Designing a nanobody against a UPF0033 domain-containing protein from Sulfuracidifex

Target sequence: MRSEVNLVGLCCSVPQLIVYSKVKKMKDNDVLEVVVERGSSQEQDVVMVIKKFGIDLVYSDEGDLRRYVIELPKARPRGLP

Starting nanobody, numbered sequentially along the chain: EVQLVESGGGLVQPGGSLRLSCAASGGTISDLLVGWFRQAPGKEREFVAAIDERNGWRAYADSVKGRFTISADNSKNTAYLQMNSLKPEDTAVYYCAKVEGDKISDWGQGTLVTVSS

Computed backbone of the complex, before any changes:
Amino acid sequence: MRSEVNLVGLCCSVPQLIVYSKVKKMKDNDVLEVVVERGSSQEQDVVMVIKKFGIDLVYSDEGDLRRYVIELPKARPRGLP
Amino acid sequence: EVQLVESGGGLVQPGGSLRLSCAASGGTISDLLVGWFRQAPGKEREFVAAIDERNGWRAYADSVKGRFTISADNSKNTAYLQMNSLKPEDTAVYYCAKVEGDKISDWGQGTLVTVSS
């Protein structure tokens, strides 16, 4: 399933919580797109979560915005229930 | 369904400490992503801290980093928020809740923390 979450305008570690929670629930065929302002605290939060799960950083720029594309490796073990 | 009950609020002087508890029933605390939130009078509810005990993940709002510590005790099925170096700005009703994706649910009734001289 493909879904999108827009974190623009959020602060104070809320983006980290949202992204962590959504990635934790992802299944092998899921795609999560995360929109942040380039260079923002939202972006920093997203990168921390992606690295926590061992996911490669994949993104594209859309002006002042950056869109991260998160997919789980199908063969890779995960520390998720 | 999971129920979360907050406790441990009270009146404390600036610089003091307080530990809040979030007791779970109908589910196991280590299977949950538990968040603490707070709402000061006239303000919107804001994020304070979260824990995913099973995966060893914790996050804190910038305003509380270094002062607050979130933890869980699986034997008591309870999450804790240790609040040190309390300031008047920390005065609020504190809530715990379950976080699933972008949904925050199963809110407790809240526990009042007042920091005043």

Every structure and outcome here is a computer prediction, and none has been measured in the laboratory.

1. Imagine a nanobody that differs from the starting design, our first reference, only by D31P/D102L. How would its affinity compare? Prediction: lower. In the reference, D31 in CDR1 grazes target K24, and D102 in CDR3 grazes target K22. The mutant has no reliable binding pose. Losing acids near these lysines may hurt, as may proline's constraint on the loop. Neither mutation is kept.

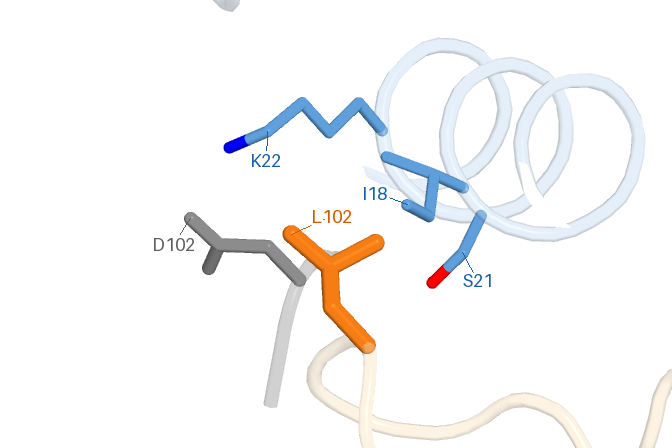
D102L beside target I18, S21 and K22, with the old side chain in gray, the new one in orange and target residues in blue. Only one of the repeated predictions is pictured each time, with dashes for its possible hydrogen bonds; the text counts only contacts that most of the models share.

2. What does A59L do to recognition of the target? Prediction: recognition improves greatly. The small alanine in CDR2 only brushes target Q16, whereas leucine packs against target S13, Q16 and L17. The longer hydrophobic side chain probably fills space that alanine leaves empty. This mutant becomes the reference.

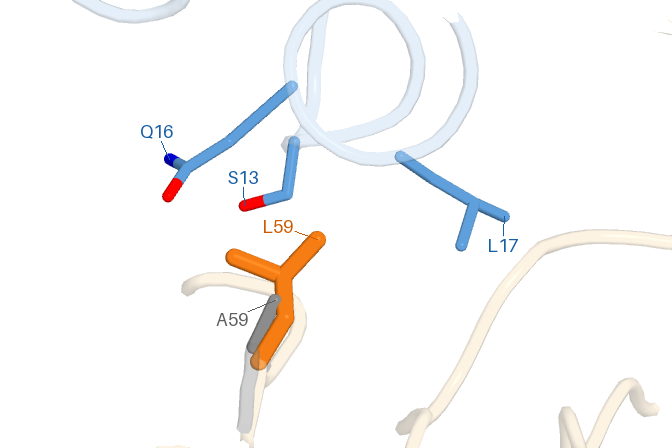
A59L with target S13, Q16 and L17.

3. Is L33K expected to strengthen or weaken binding? Prediction: it weakens binding sharply. L33 in CDR1 rests against Y20 and S21 on the target's helix, and with lysine the model finds no convincing complex. A positive charge is probably costly in this packed spot, especially with target K24 nearby. L33 stays.

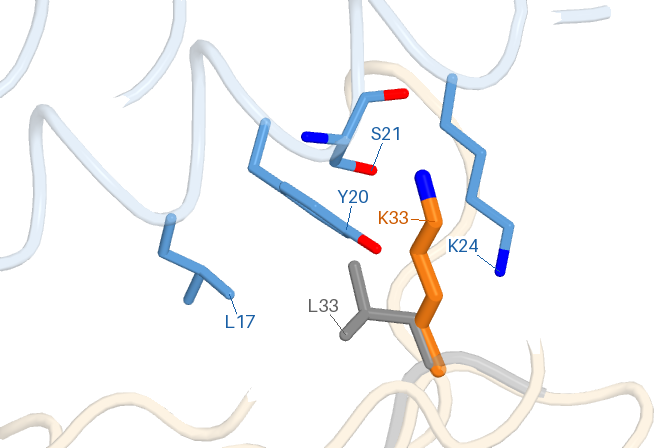
L33K, laid onto the reference pose, with target L17, Y20, S21 and K24.

4. How would affinity compare with the reference after D52L/L59I/G101L? Prediction: much lower. D52 in CDR2 hydrogen-bonds to target Y20 and forms a salt bridge with target K24, and leucine can do neither. Isoleucine reshapes the side chain packed at 59, while leucine adds bulk at G101 in CDR3, whose backbone bonds to target S21. Any of these could explain why the pose becomes uncertain, and all are discarded.

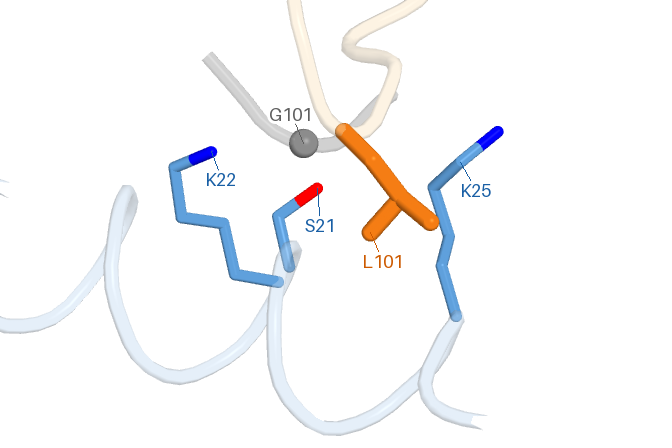
G101L, laid onto the reference pose, with target S21, K22 and K25.

5. How does L59G/V99I affect recognition? Prediction: recognition suffers badly. Glycine removes the side chain that covers target S13, Q16 and L17, and isoleucine enlarges V99, a CDR3 residue already touching target L17. No dependable pose emerges. A gap at 59 would fit the lesson of mutant 2, though crowding at 99 may contribute. The reference stands.

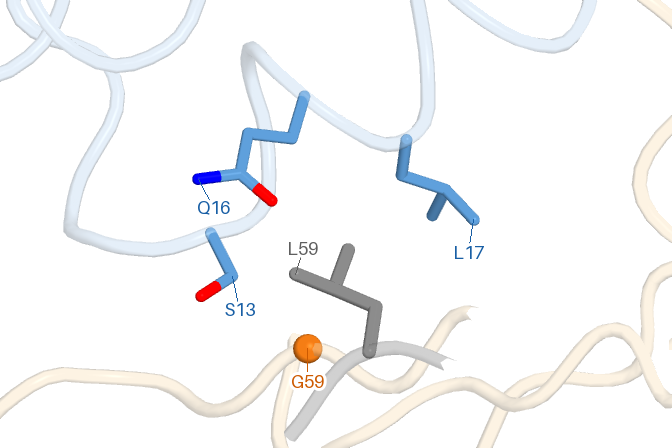
L59G with target S13, Q16 and L17.

6. Does D52Y/V99T/G101E strengthen or weaken binding? Prediction: it weakens binding greatly. Tyrosine replaces the acid paired with target K24, threonine brings a hydroxyl to the hydrophobic contact with target L17, and glutamate adds bulk and charge beside target S21. The model cannot place this mutant with confidence, so the three effects remain unresolved. None is carried forward.

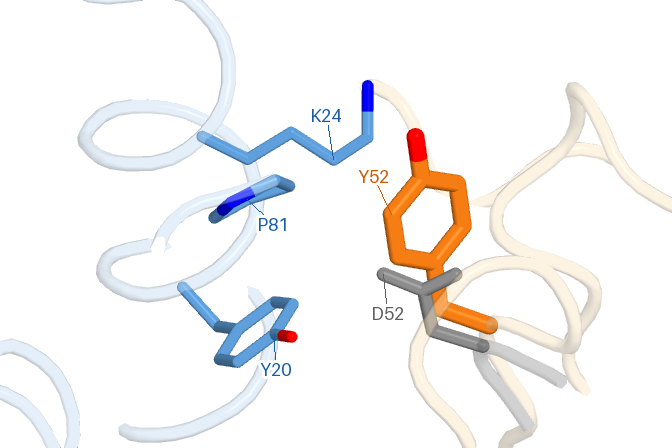
D52Y with target Y20, K24 and P81.

7. Suppose the only mutation is D52P. How would affinity compare? Prediction: far lower, with no trustworthy pose. Proline cannot reproduce the aspartate's hydrogen bond to target Y20 or its salt bridge to target K24. This single mutation suggests that position 52 matters, although proline may also distort CDR2. D52 is retained.

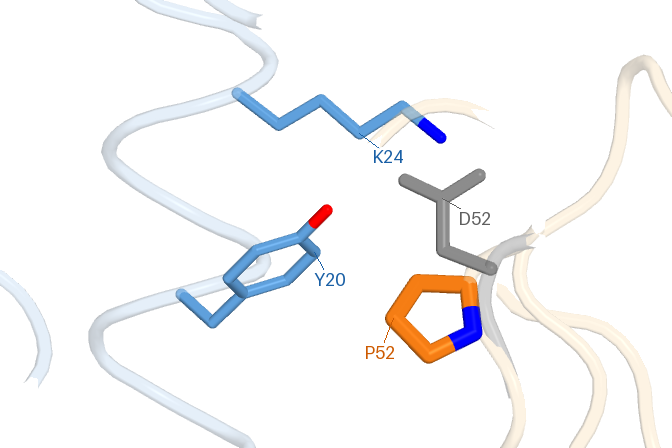
D52P, laid onto the reference pose, with target Y20 and K24.

8. What happens to recognition with D52L/N55R/W57A, all in CDR2? Prediction: it deteriorates severely. Besides losing the D52 bonds, the mutant gives up the large ring of W57, which lies against target Q16, L17 and Y20. It also puts a positive charge at 55, where asparagine lightly touches target Y20, K24, K52 and G79. Lost packing and repulsion from the lysines could both underlie the lack of a settled pose. The reference is unchanged.

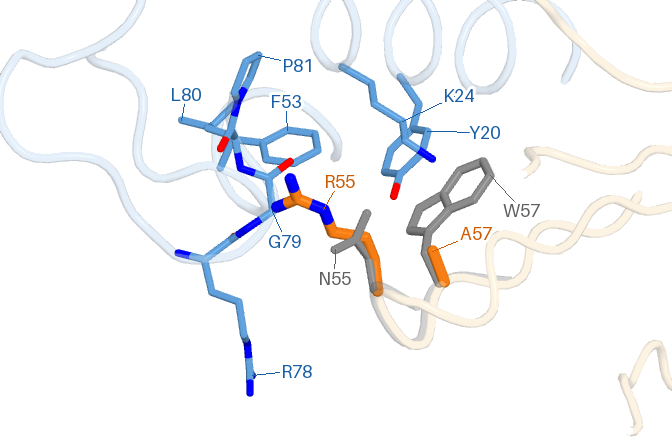
W57A and N55R, laid onto the reference pose, with target residues including Y20, K24, F53 and G79.

9. Should L33R/W57Y/D102N make binding stronger or weaker? Prediction: much weaker, and no clear pose is found. Arginine brings a positive charge against target Y20 and S21, as lysine did in mutant 3, which may be enough to explain the result. Tyrosine also offers less surface than W57, and asparagine cannot keep the salt bridge that D102 makes with target K22 in this reference. All three are dropped.

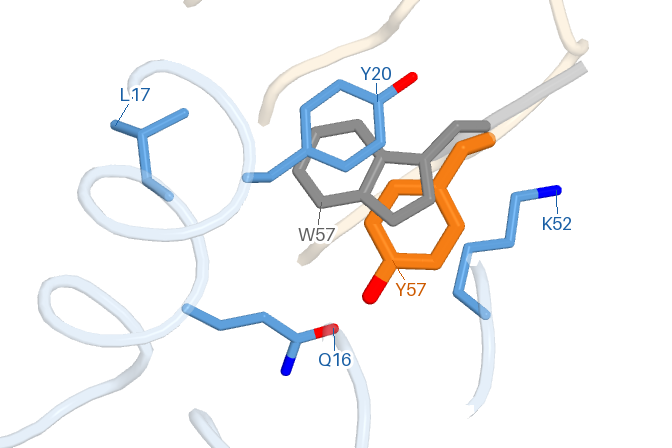
W57Y, laid onto the reference pose, with target Q16, L17, Y20 and K52.

10. Picture the reference carrying L33N/N55D/D102S. Where would its affinity fall? Prediction: far below the reference. Asparagine makes the contact with target Y20 and S21 polar, and serine removes the charge paired with target K22. Aspartate at 55 could suit the nearby target lysines, but without a credible pose its contribution cannot be read. The mutant is set aside.

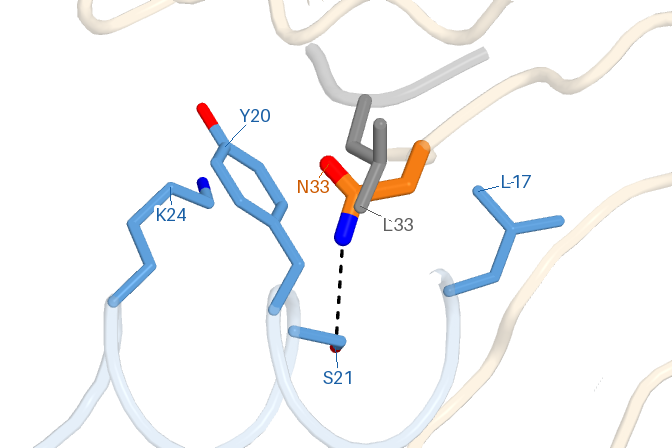
L33N with target L17, Y20, S21 and K24.

11. How well does A50I/D52E/D102L recognise the target? Prediction: far less well than the reference. Isoleucine enlarges a CDR2 residue that just reaches target L17, and leucine removes the salt bridge to target K22. Glutamate keeps the charge at 52, but its extra length may misalign the bonds to target Y20 and K24. The placement is too uncertain to tell these apart, and none is kept.

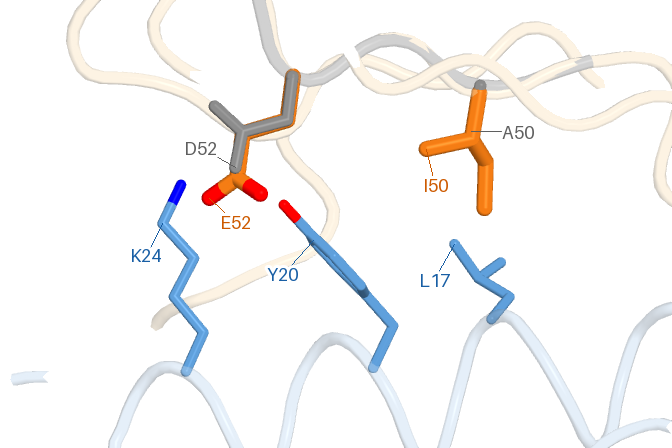
D52E and A50I, laid onto the reference pose, with target L17, Y20 and K24.

12. Is L33I/I104F likely to strengthen or weaken binding? Prediction: it strengthens binding. I33 packs against target Y20 and S21, as leucine did. In CDR3, I104 has no lasting contact, whereas F104 reaches target L17 and I18. Elsewhere, framework residue F47 gains contact with target V14, D102 meets target I18, and E100 forms a salt bridge with target K25. The aromatic ring plausibly extends the hydrophobic interface, but neither mutation is tested alone. Both enter the new reference.

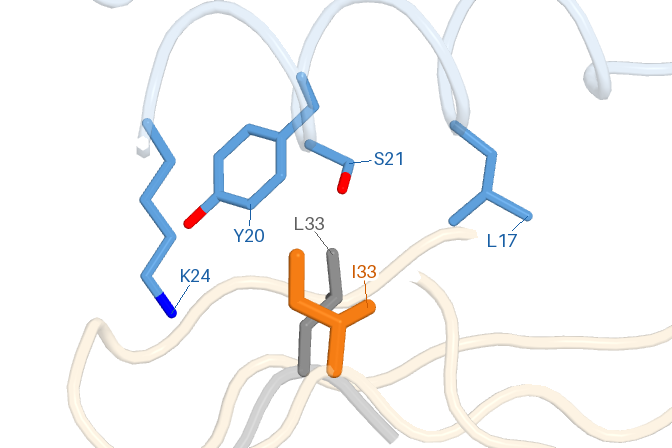
L33I with target L17, Y20, S21 and K24.

13. How would I33L/L59A/E100D compare with this reference in affinity? Prediction: much lower. L33 still packs against the target helix, and D100 keeps the salt bridge to target K25 while losing glutamate's packing there. A59, however, gives up target S13 and L17 and only skims Q16. Although W57 gains contact with target Q16, the F47 contact with target V14, the D52 packing on target K24 and the D102 bridge to target K22 disappear. Given mutant 2, shrinking residue 59 is the likeliest cause. The reference stays.

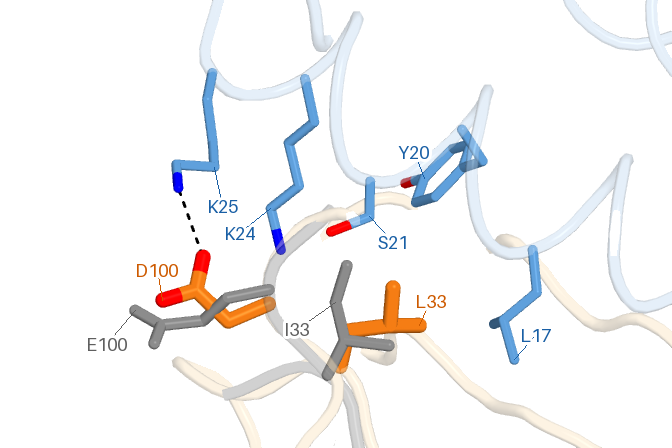
I33L and E100D with target L17, Y20, S21, K24 and K25.

14. What is the effect of G101S on recognition? Prediction: recognition suffers. Serine packs against target K22, but glycine's backbone hydrogen bond to target S21 is gone. So are the E100 bridge to target K25 and the F47 contact with target V14. I33 now touches target K24 and the N55 backbone bonds to target K52, apparently without compensating. Even a small side chain seems to shift how CDR3 sits, and G101 is retained.

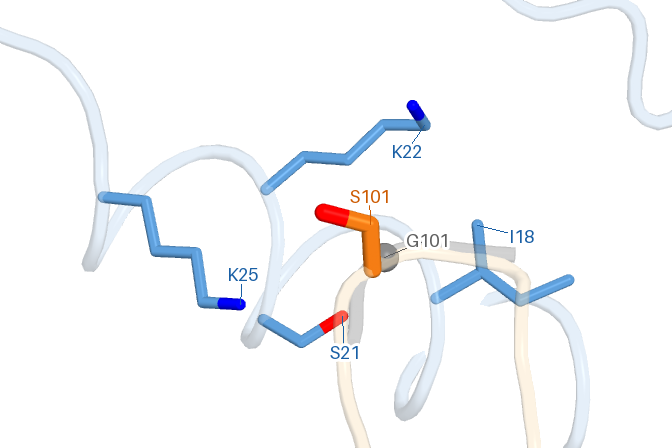
G101S with target I18, S21, K22 and K25.

15. Will I33Y/D52N strengthen or weaken binding? Prediction: it weakens binding drastically, leaving no reliable pose. Both positions press against target Y20, where tyrosine at 33 may be too bulky. Asparagine at 52 preserves the aspartate's approximate shape and can form hydrogen bonds, but lacks the charge to pair with target K24. Either change could be responsible, and neither is adopted.

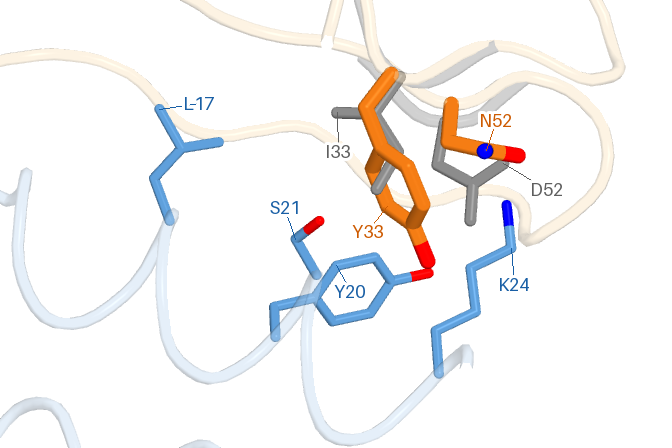
I33Y and D52N, laid onto the reference pose, with target L17, Y20, S21 and K24.

16. Consider I33M/V99L/D102Y. How would its affinity compare? Prediction: far lower. Methionine and leucine remain hydrophobic but change the shapes fitted against target Y20 and S21, and against target L17, respectively. Tyrosine replaces an aspartate that touches target I18 and bridges to target K22. With no well-defined complex, poor fit and lost charge are both possible explanations. The reference holds.

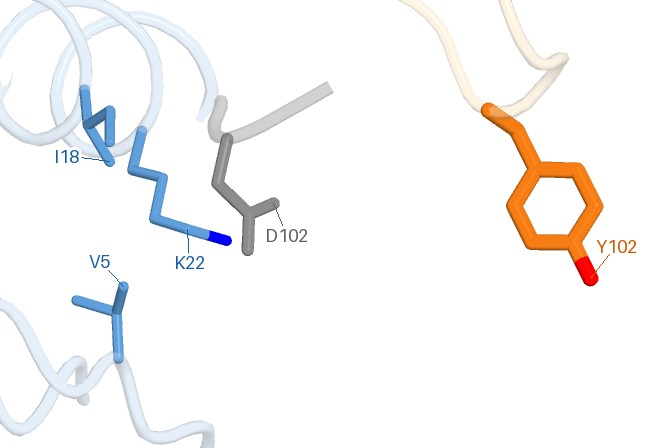
D102Y, laid onto the reference pose, with target V5, I18 and K22.

17. How does N55D/E100D/S105T change recognition? Prediction: recognition improves. N55 only grazes target Y20 and K24, whereas D55 hydrogen-bonds to the tyrosine and forms a salt bridge with the lysine. D100 keeps the bridge to target K25 without the packing, and CDR3 position 105 makes no steady contact before or after. D52 loses its packing on target K24, and the nanobody's R54 comes close to that like charge. The new D55 bonds are the most plausible source of the gain, which suggests that mutant 10 was held back by its other mutations. All three are carried into the new reference.

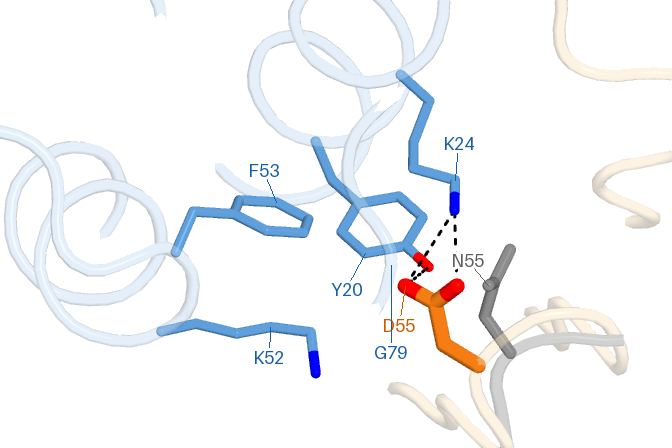
N55D with target Y20, K24, K52, F53 and G79.

18. Does R54K/G101K make binding stronger or weaker? Prediction: weaker. K54 in CDR2 avoids the arginine's close approach to target K24 and makes no persistent contact. K101 keeps the backbone bond to target S21 and packs against target K22 and K25, but D102 loses its bridge to K22 and F104 loses target I18. Because this mutant fares worse even with the S21 bond intact, a side chain at 101 may disturb its CDR3 neighbours, here adding a positive charge beside lysines as well. The effect of R54K is not isolated, and neither mutation is kept.

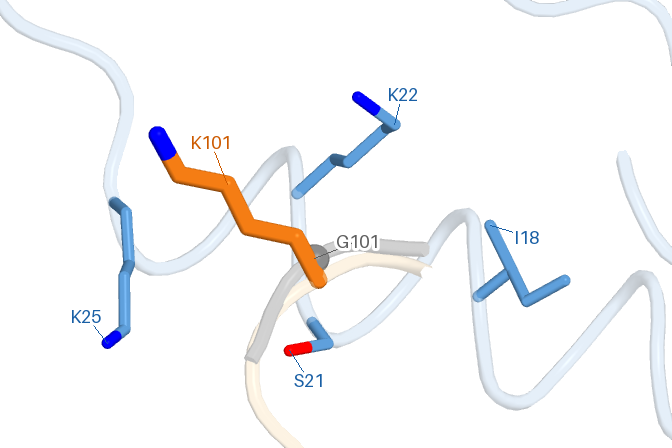
G101K with target I18, S21, K22 and K25.

The best design overall is mutant 17, which carries L33I/N55D/A59L/E100D/I104F/S105T relative to the start. Its predicted binding is far better than that of the starting nanobody, and its interface is modelled with confidence.

Final sequence: EVQLVESGGGLVQPGGSLRLSCAASGGTISDLIVGWFRQAPGKEREFVAAIDERDGWRLYADSVKGRFTISADNSKNTAYLQMNSLKPEDTAVYYCAKVDGDKFTDWGQGTLVTVSS

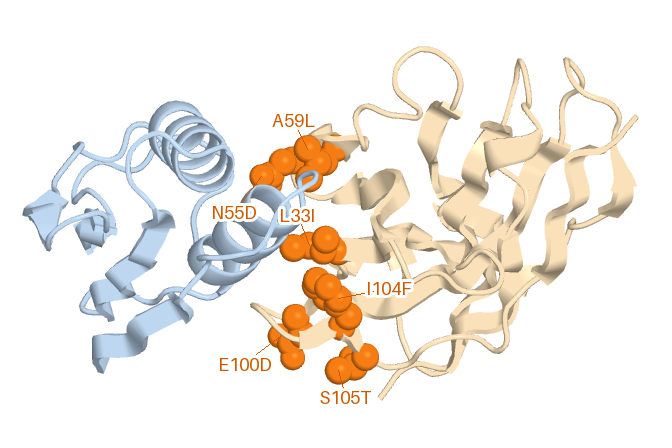
The final complex, with the target in pale blue, the nanobody in pale orange and the side chains that differ from the start as orange spheres.

What does this target want from a binder? The predictions favor close hydrophobic packing along the target stretch from S13 to S21, centred on L17 and Y20. On the nanobody, leucine at 59 has the clearest support, covering target S13, Q16 and L17. F47, W57, V99 and F104 surround target L17, with F104 also reaching target V14 and I18. Position 33 suits isoleucine or leucine against target Y20 and S21.

Beside that patch, the predictions favor acids facing the target's lysines. Nanobody D52 and D55 both engage target Y20 and K24, D102 pairs with target K22, and aspartate or glutamate at 100 pairs with target K25. Glycine is preferred at 101, where the backbone meets target S21.

The predictions argue against charged or polar residues at 33, small residues at 59, any of the side chains tried at 101, and replacing D52 or D102. Much of that evidence comes from combined mutations, so the firmest warnings are the single changes L33K, D52P and G101S.